Our target was small ribosomal subunit protein uS10, from eukaryotes: MDAKDGKEELQSAQVHRIRITLTSKNVRSLEKVCADLIKGAKDKNLPVKGPVRMPTKVLSLTTRKTPCGEGSKTWDRYRLRLHKRLIDLQSPAETVKQITSISIEPEVEVEVTVAK

The starting nanobody, numbered sequentially along its chain, was: QVQLQESGGGLVQAGGSLRLSCAASGRVSGINNAGWYRQAPGKEREFVATITIDGITNYADSVKGRFTISRDNAKNTVYLQMNSLKPEDTAVYYCAAFIETDSDDPDFEYILRLYWGQGTQVTVSS

Every structure and outcome here was computed, and none was confirmed by experiment.

## Mutant 1

We looked first at the binder's Asn32 to Glu, Asp107 to Glu and Leu112 to Phe, and the predicted call was no real change in binding. Glu32 formed a salt bridge with target Lys97, Phe112 settled against target Lys97 and Val112, and position 107 kept its backbone hydrogen bond. The added contacts brought no clear benefit, so the starting design remained the current lead.

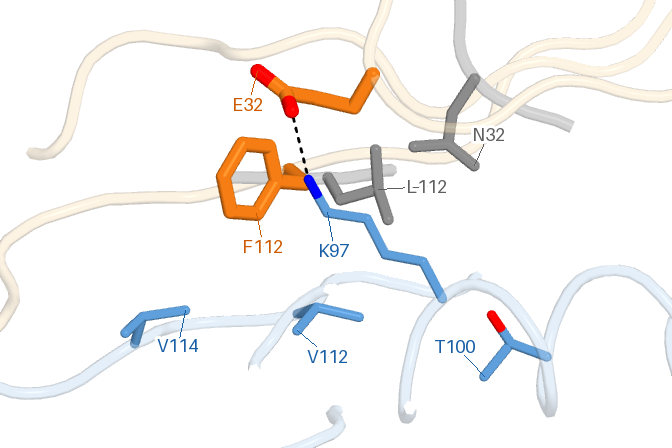
Leu112 to Phe and Asn32 to Glu, with old side chains gray, new ones orange, and target Lys97, Thr100, Val112 and Val114 blue. Dashes in these pictures mark polar contacts in a single prediction; the text counts only contacts that most of the models share.

## Mutant 2

For the binder carrying Arg113 to Trp, in CDR3, predicted association was disfavored relative to the current lead. Arginine had formed a salt bridge with target Glu111. With tryptophan, the binder could not be placed reliably, which left the cause uncertain.

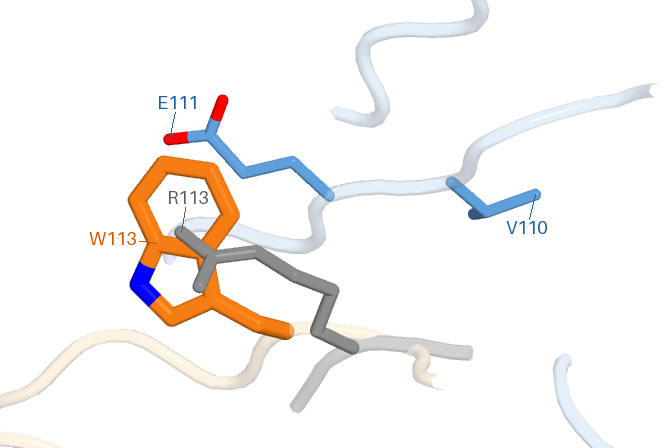
Arg113 to Trp, with target Val110 and Glu111.

## Mutant 3

By the model's reckoning, Asn32 to Asp, in CDR1, gave about as good a binder as the current lead. Aspartate still lay against target Lys97 and added a salt bridge, perhaps offset by the cost of pulling water off both charges. The swap was not kept.

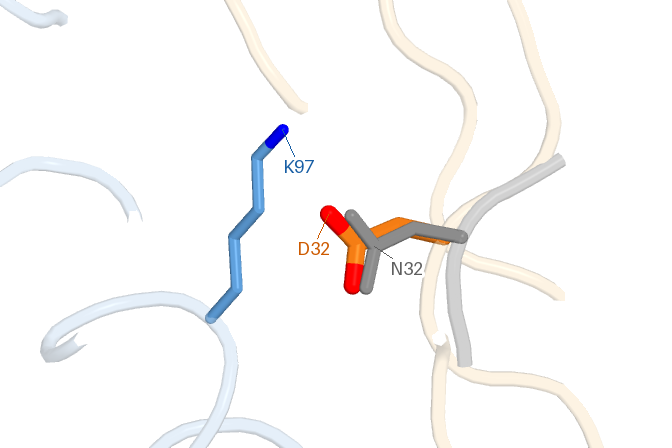
Asn32 to Asp, with target Lys97.

## Mutant 4

Next came Phe98 to Asp, Phe108 to Thr and Arg113 to Leu, all in CDR3. Predicted binding hardly moved, and none was kept. Asp98 gave up the ring's packing against target Thr100 and Val110, Thr108 touched target Thr113 but no longer Ala115, and Leu113 met target Glu111 without a salt bridge. Gains and losses may have cancelled.

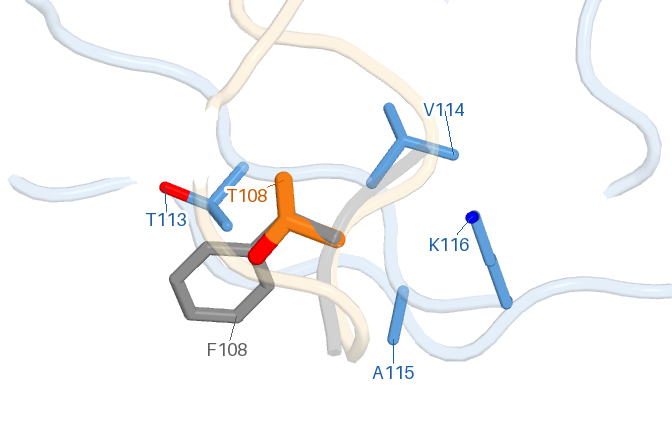
Phe108 to Thr, with target Thr113 through Lys116.

## Mutant 5

With Asp54 to Tyr, Leu112 to Phe and Leu114 to Val, the binder's computed association was on par with the current lead. Tyr54, in CDR2, hydrogen-bonded to target Glu94, Phe112 again reached target Lys97 and Val112, and binder Val114 added contact with target Glu109. Despite this, the lead stood.

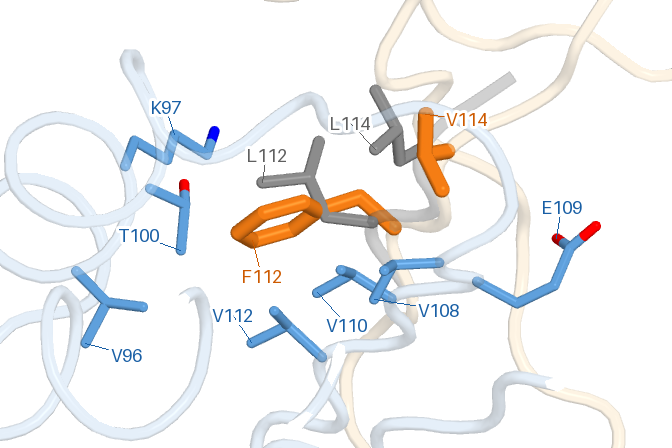
Leu112 to Phe and Leu114 to Val, with target residues including Lys97, Glu109, Val110 and Val112.

## Mutant 6

The model rated the binder's Asn32 to Tyr variant level with the current lead, which stayed. The ring rested against target Lys97, as asparagine had, and found no new partner.

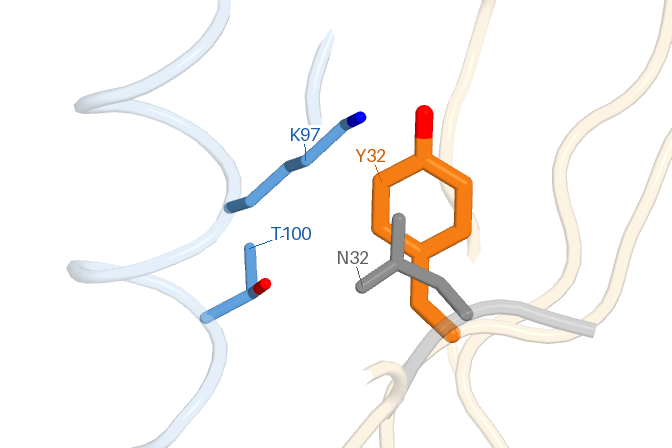
Asn32 to Tyr, with target Lys97 and Thr100.

## Mutant 7

For Asn33 to Pro, in CDR1, the predicted call was reduced binding. Asparagine had hydrogen-bonded to the backbone of target Lys97 and touched Ser101. Proline cannot donate a hydrogen bond and restricts the backbone. Either could have mattered, but no dependable structure emerged.

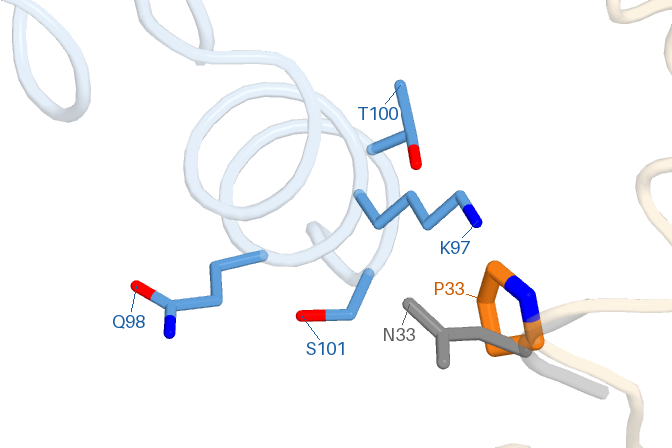
Asn33 to Pro, with target Lys97, Gln98, Thr100 and Ser101.

## Mutant 8

For the binder carrying Phe108 to Val, predicted association was strongly favored, and this became the current lead. Valine kept contact with target Thr113 and lost Ala115. Nearby, the backbone of binder Pro106 gained a hydrogen bond to target Lys116, and binder Glu109 closed against target Val114. This stretch of CDR3 paired backbone to backbone with a target strand, so valine's beta-branched shape, which favors strands, plausibly helped.

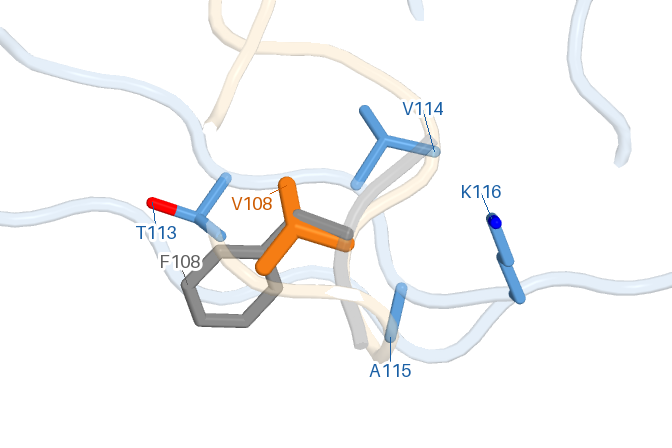
Phe108 to Val, with target Thr113 through Lys116.

## Mutant 9

On this new background, Asn32 to Tyr was modelled as about as good a binder as the current lead, and was set aside. Tyrosine kept contact with target Lys97 but lost asparagine's hydrogen bond to target Thr100, apparently at little cost.

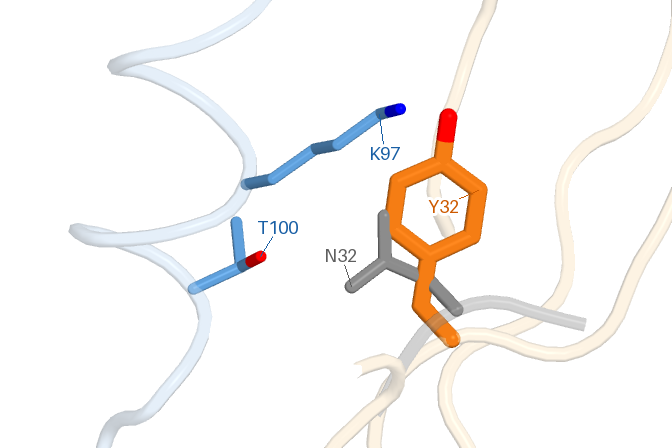
Asn32 to Tyr, with target Lys97 and Thr100.

## Mutant 10

Then came Thr52 to Tyr, in CDR2, predicted to do essentially nothing to binding. Threonine had no consistent partner, and tyrosine only grazed target Ile102, while the binder's framework Tyr37 lost contact with target Ile104. The lead was unchanged.

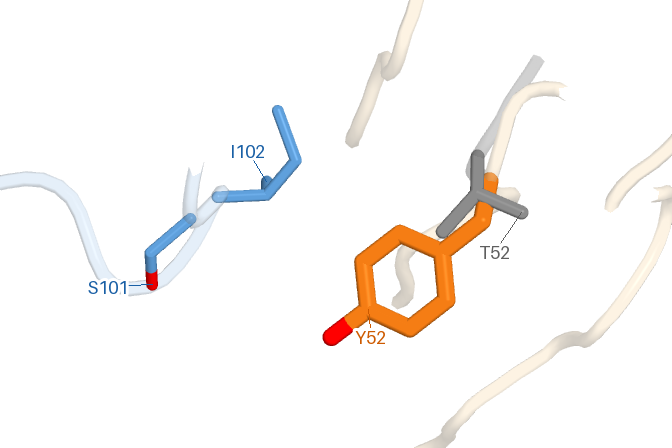
Thr52 to Tyr, with target Ser101 and Ile102.

## Mutant 11

With Val108 to Ala, the binder's computed association was disfavored relative to the current lead. Valine had sat against target Thr113, whereas alanine merely brushed that residue and its neighbors. Losing both packing and strand preference probably explained the drop.

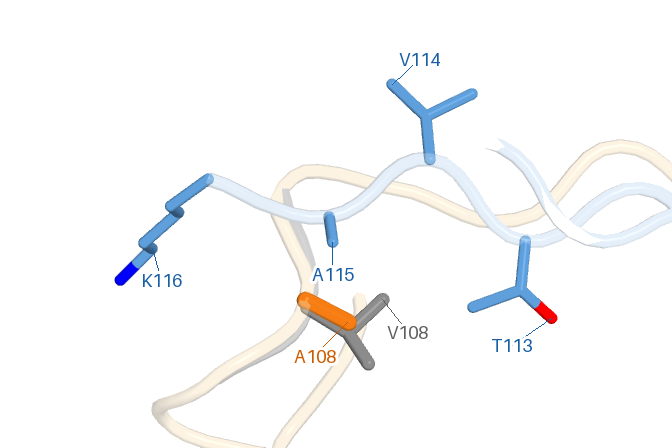
Val108 to Ala, with target Thr113 through Lys116.

## Mutant 12

By the model's reckoning, Asn32 to Asp, Val108 to Gly and Leu112 to Phe made a far weaker binder than the current lead. Asp32 formed its salt bridge with target Lys97, and Phe112 leaned on target Val114 instead of Val112. Gly108 lost the packing against target Thr113, and binder Pro106 lost its bond to target Lys116. Flexible glycine was the likeliest culprit, given the alanine result, though it was never tested alone.

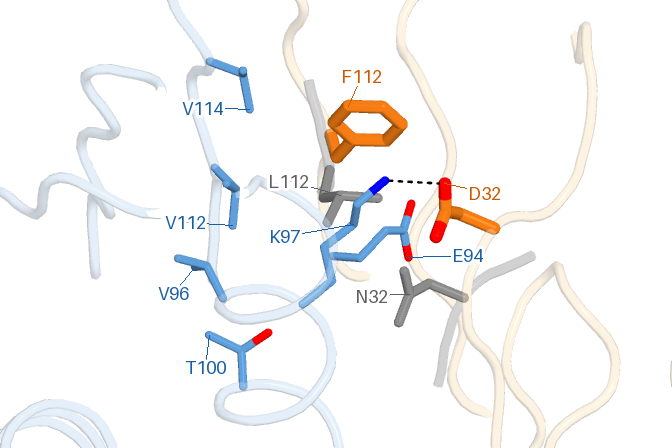
Leu112 to Phe and Asn32 to Asp, with target residues including Lys97, Val112 and Val114.

## Mutant 13

We turned to Tyr110 to Phe, in CDR3, and the predicted call was enhanced binding. The residue kept its backbone bond and packing with target Val114 and now also reached Ala93 and Lys97 on the target helix. Removing the hydroxyl may have let the ring settle against nonpolar surface, including lysine's hydrocarbon stem. This became the current lead.

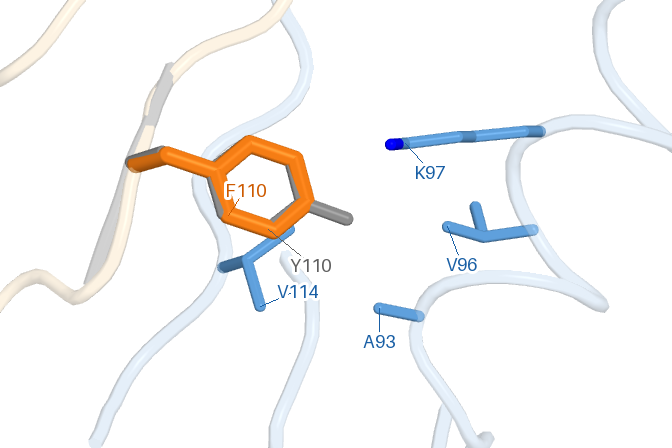
Tyr110 to Phe, with target Ala93, Val96, Lys97 and Val114.

## Mutant 14

When that binder carried Asn33 to Pro, predicted association was less favorable. Proline still touched target Ser101, but the hydrogen bond to the backbone of target Lys97 was gone, suggesting that this position needed a donor.

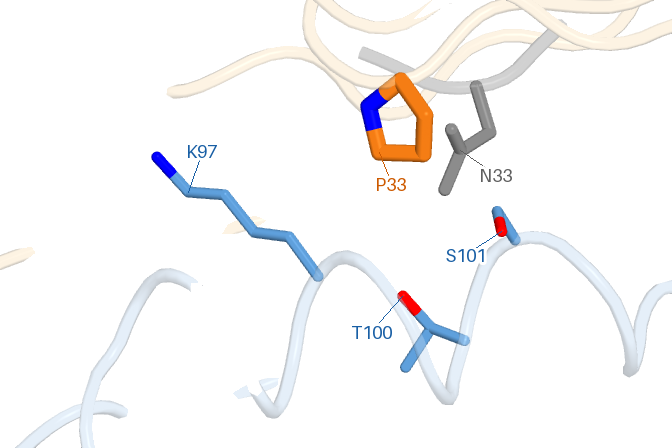
Asn33 to Pro, with target Lys97, Thr100 and Ser101.

## Mutant 15

The model judged the variant with Asn33 to Thr, Phe98 to Arg and Val108 to Ile a stronger binder, and it became the current lead. Thr33 traded the bond to target Lys97 for hydrogen bonds to target Ser101 and the Ile102 backbone, and touched Ile104. Arg98 replaced hydrophobic packing with hydrogen bonds to the backbone of target Thr100 and Ile102, while Ile108 kept contact with target Thr113. Donors seemed to suit the exposed backbone around this target loop, but no single swap could be credited.

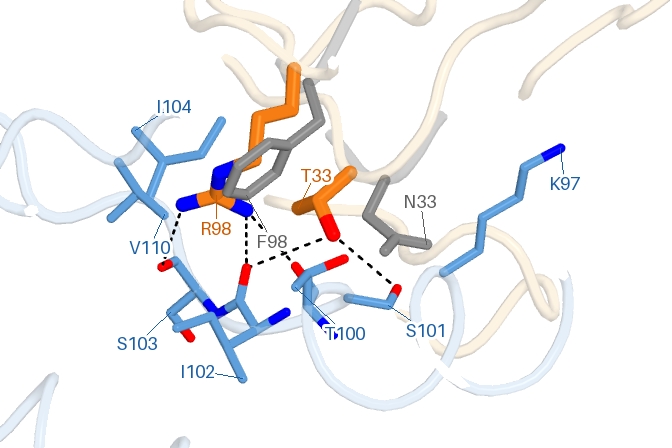
Phe98 to Arg and Asn33 to Thr, with target residues including Thr100, Ser101, Ile102 and Ile104.

## Mutant 16

For the binder's Glu109 to Met, the prediction was reduced binding. Methionine retained glutamate's contacts with target His16, Val114 and Lys116, so contacts alone did not explain it. Negative charge near that lysine may have mattered.

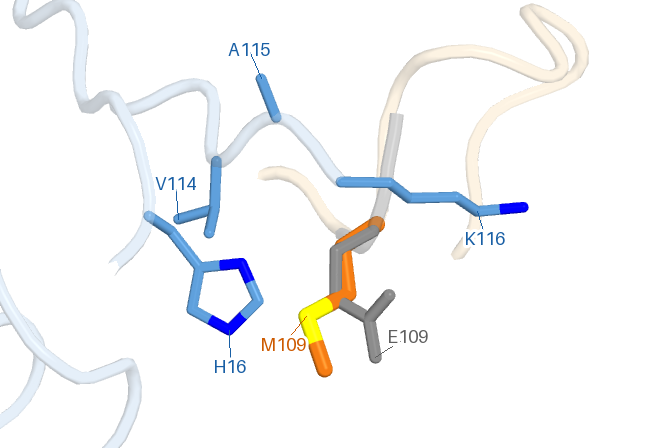
Glu109 to Met, with target His16, Val114, Ala115 and Lys116.

## Mutant 17

For the binder carrying Asp54 to Ser, modelled association was on par with the current lead, which stayed. Aspartate had only skimmed target Gln98 and serine made no lasting contact, as would fit a peripheral position.

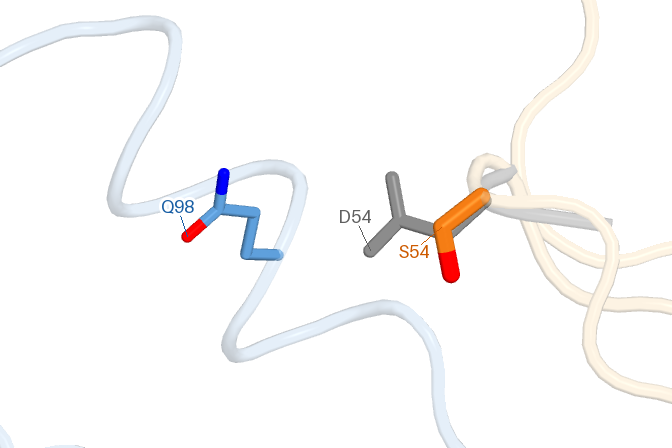
Asp54 to Ser, with target Gln98.

## What the predictions favored

The best design overall was mutant 15, predicted to bind far better than the start. It carried Asn33 to Thr, Phe98 to Arg, Phe108 to Ile and Tyr110 to Phe: QVQLQESGGGLVQAGGSLRLSCAASGRVSGINTAGWYRQAPGKEREFVATITIDGITNYADSVKGRFTISRDNAKNTVYLQMNSLKPEDTAVYYCAARIETDSDDPDIEFILRLYWGQGTQVTVSS

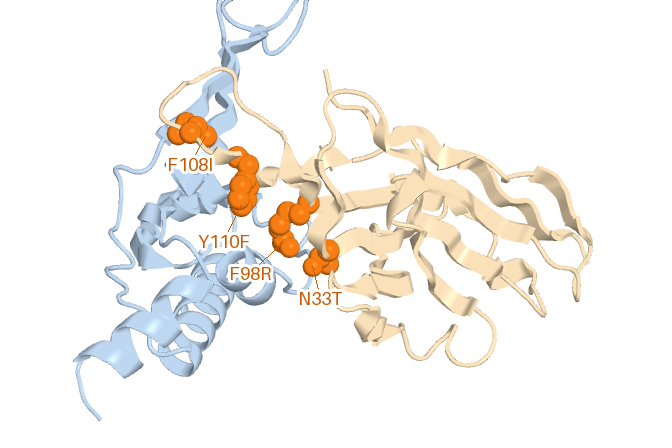
The final complex, with the target pale blue, the binder pale orange, and side chains that differ from the start as orange spheres.

So what did this target want? The predictions favored a CDR3 running alongside the target's last strand, with binder residues 107, 109, 110 and 112 bonding backbone to backbone. Along that stretch they preferred a beta-branched hydrophobic residue, valine or isoleucine, at 108, glutamate over methionine at 109, and phenylalanine over tyrosine at 110, facing the target helix.

Around target Thr100 to Ile104, the favored combination put hydrogen-bond donors at binder positions 33 and 98, while binder Tyr37, Leu114 and Trp116 covered target Ile104 and Pro106.

Swaps at binder positions 32, 52 and 54 offered no predicted gain, nor did the combinations containing Phe112. The residues to avoid in the binder, by these predictions, were proline at 33, tryptophan at 113, and phenylalanine, alanine or probably glycine at 108.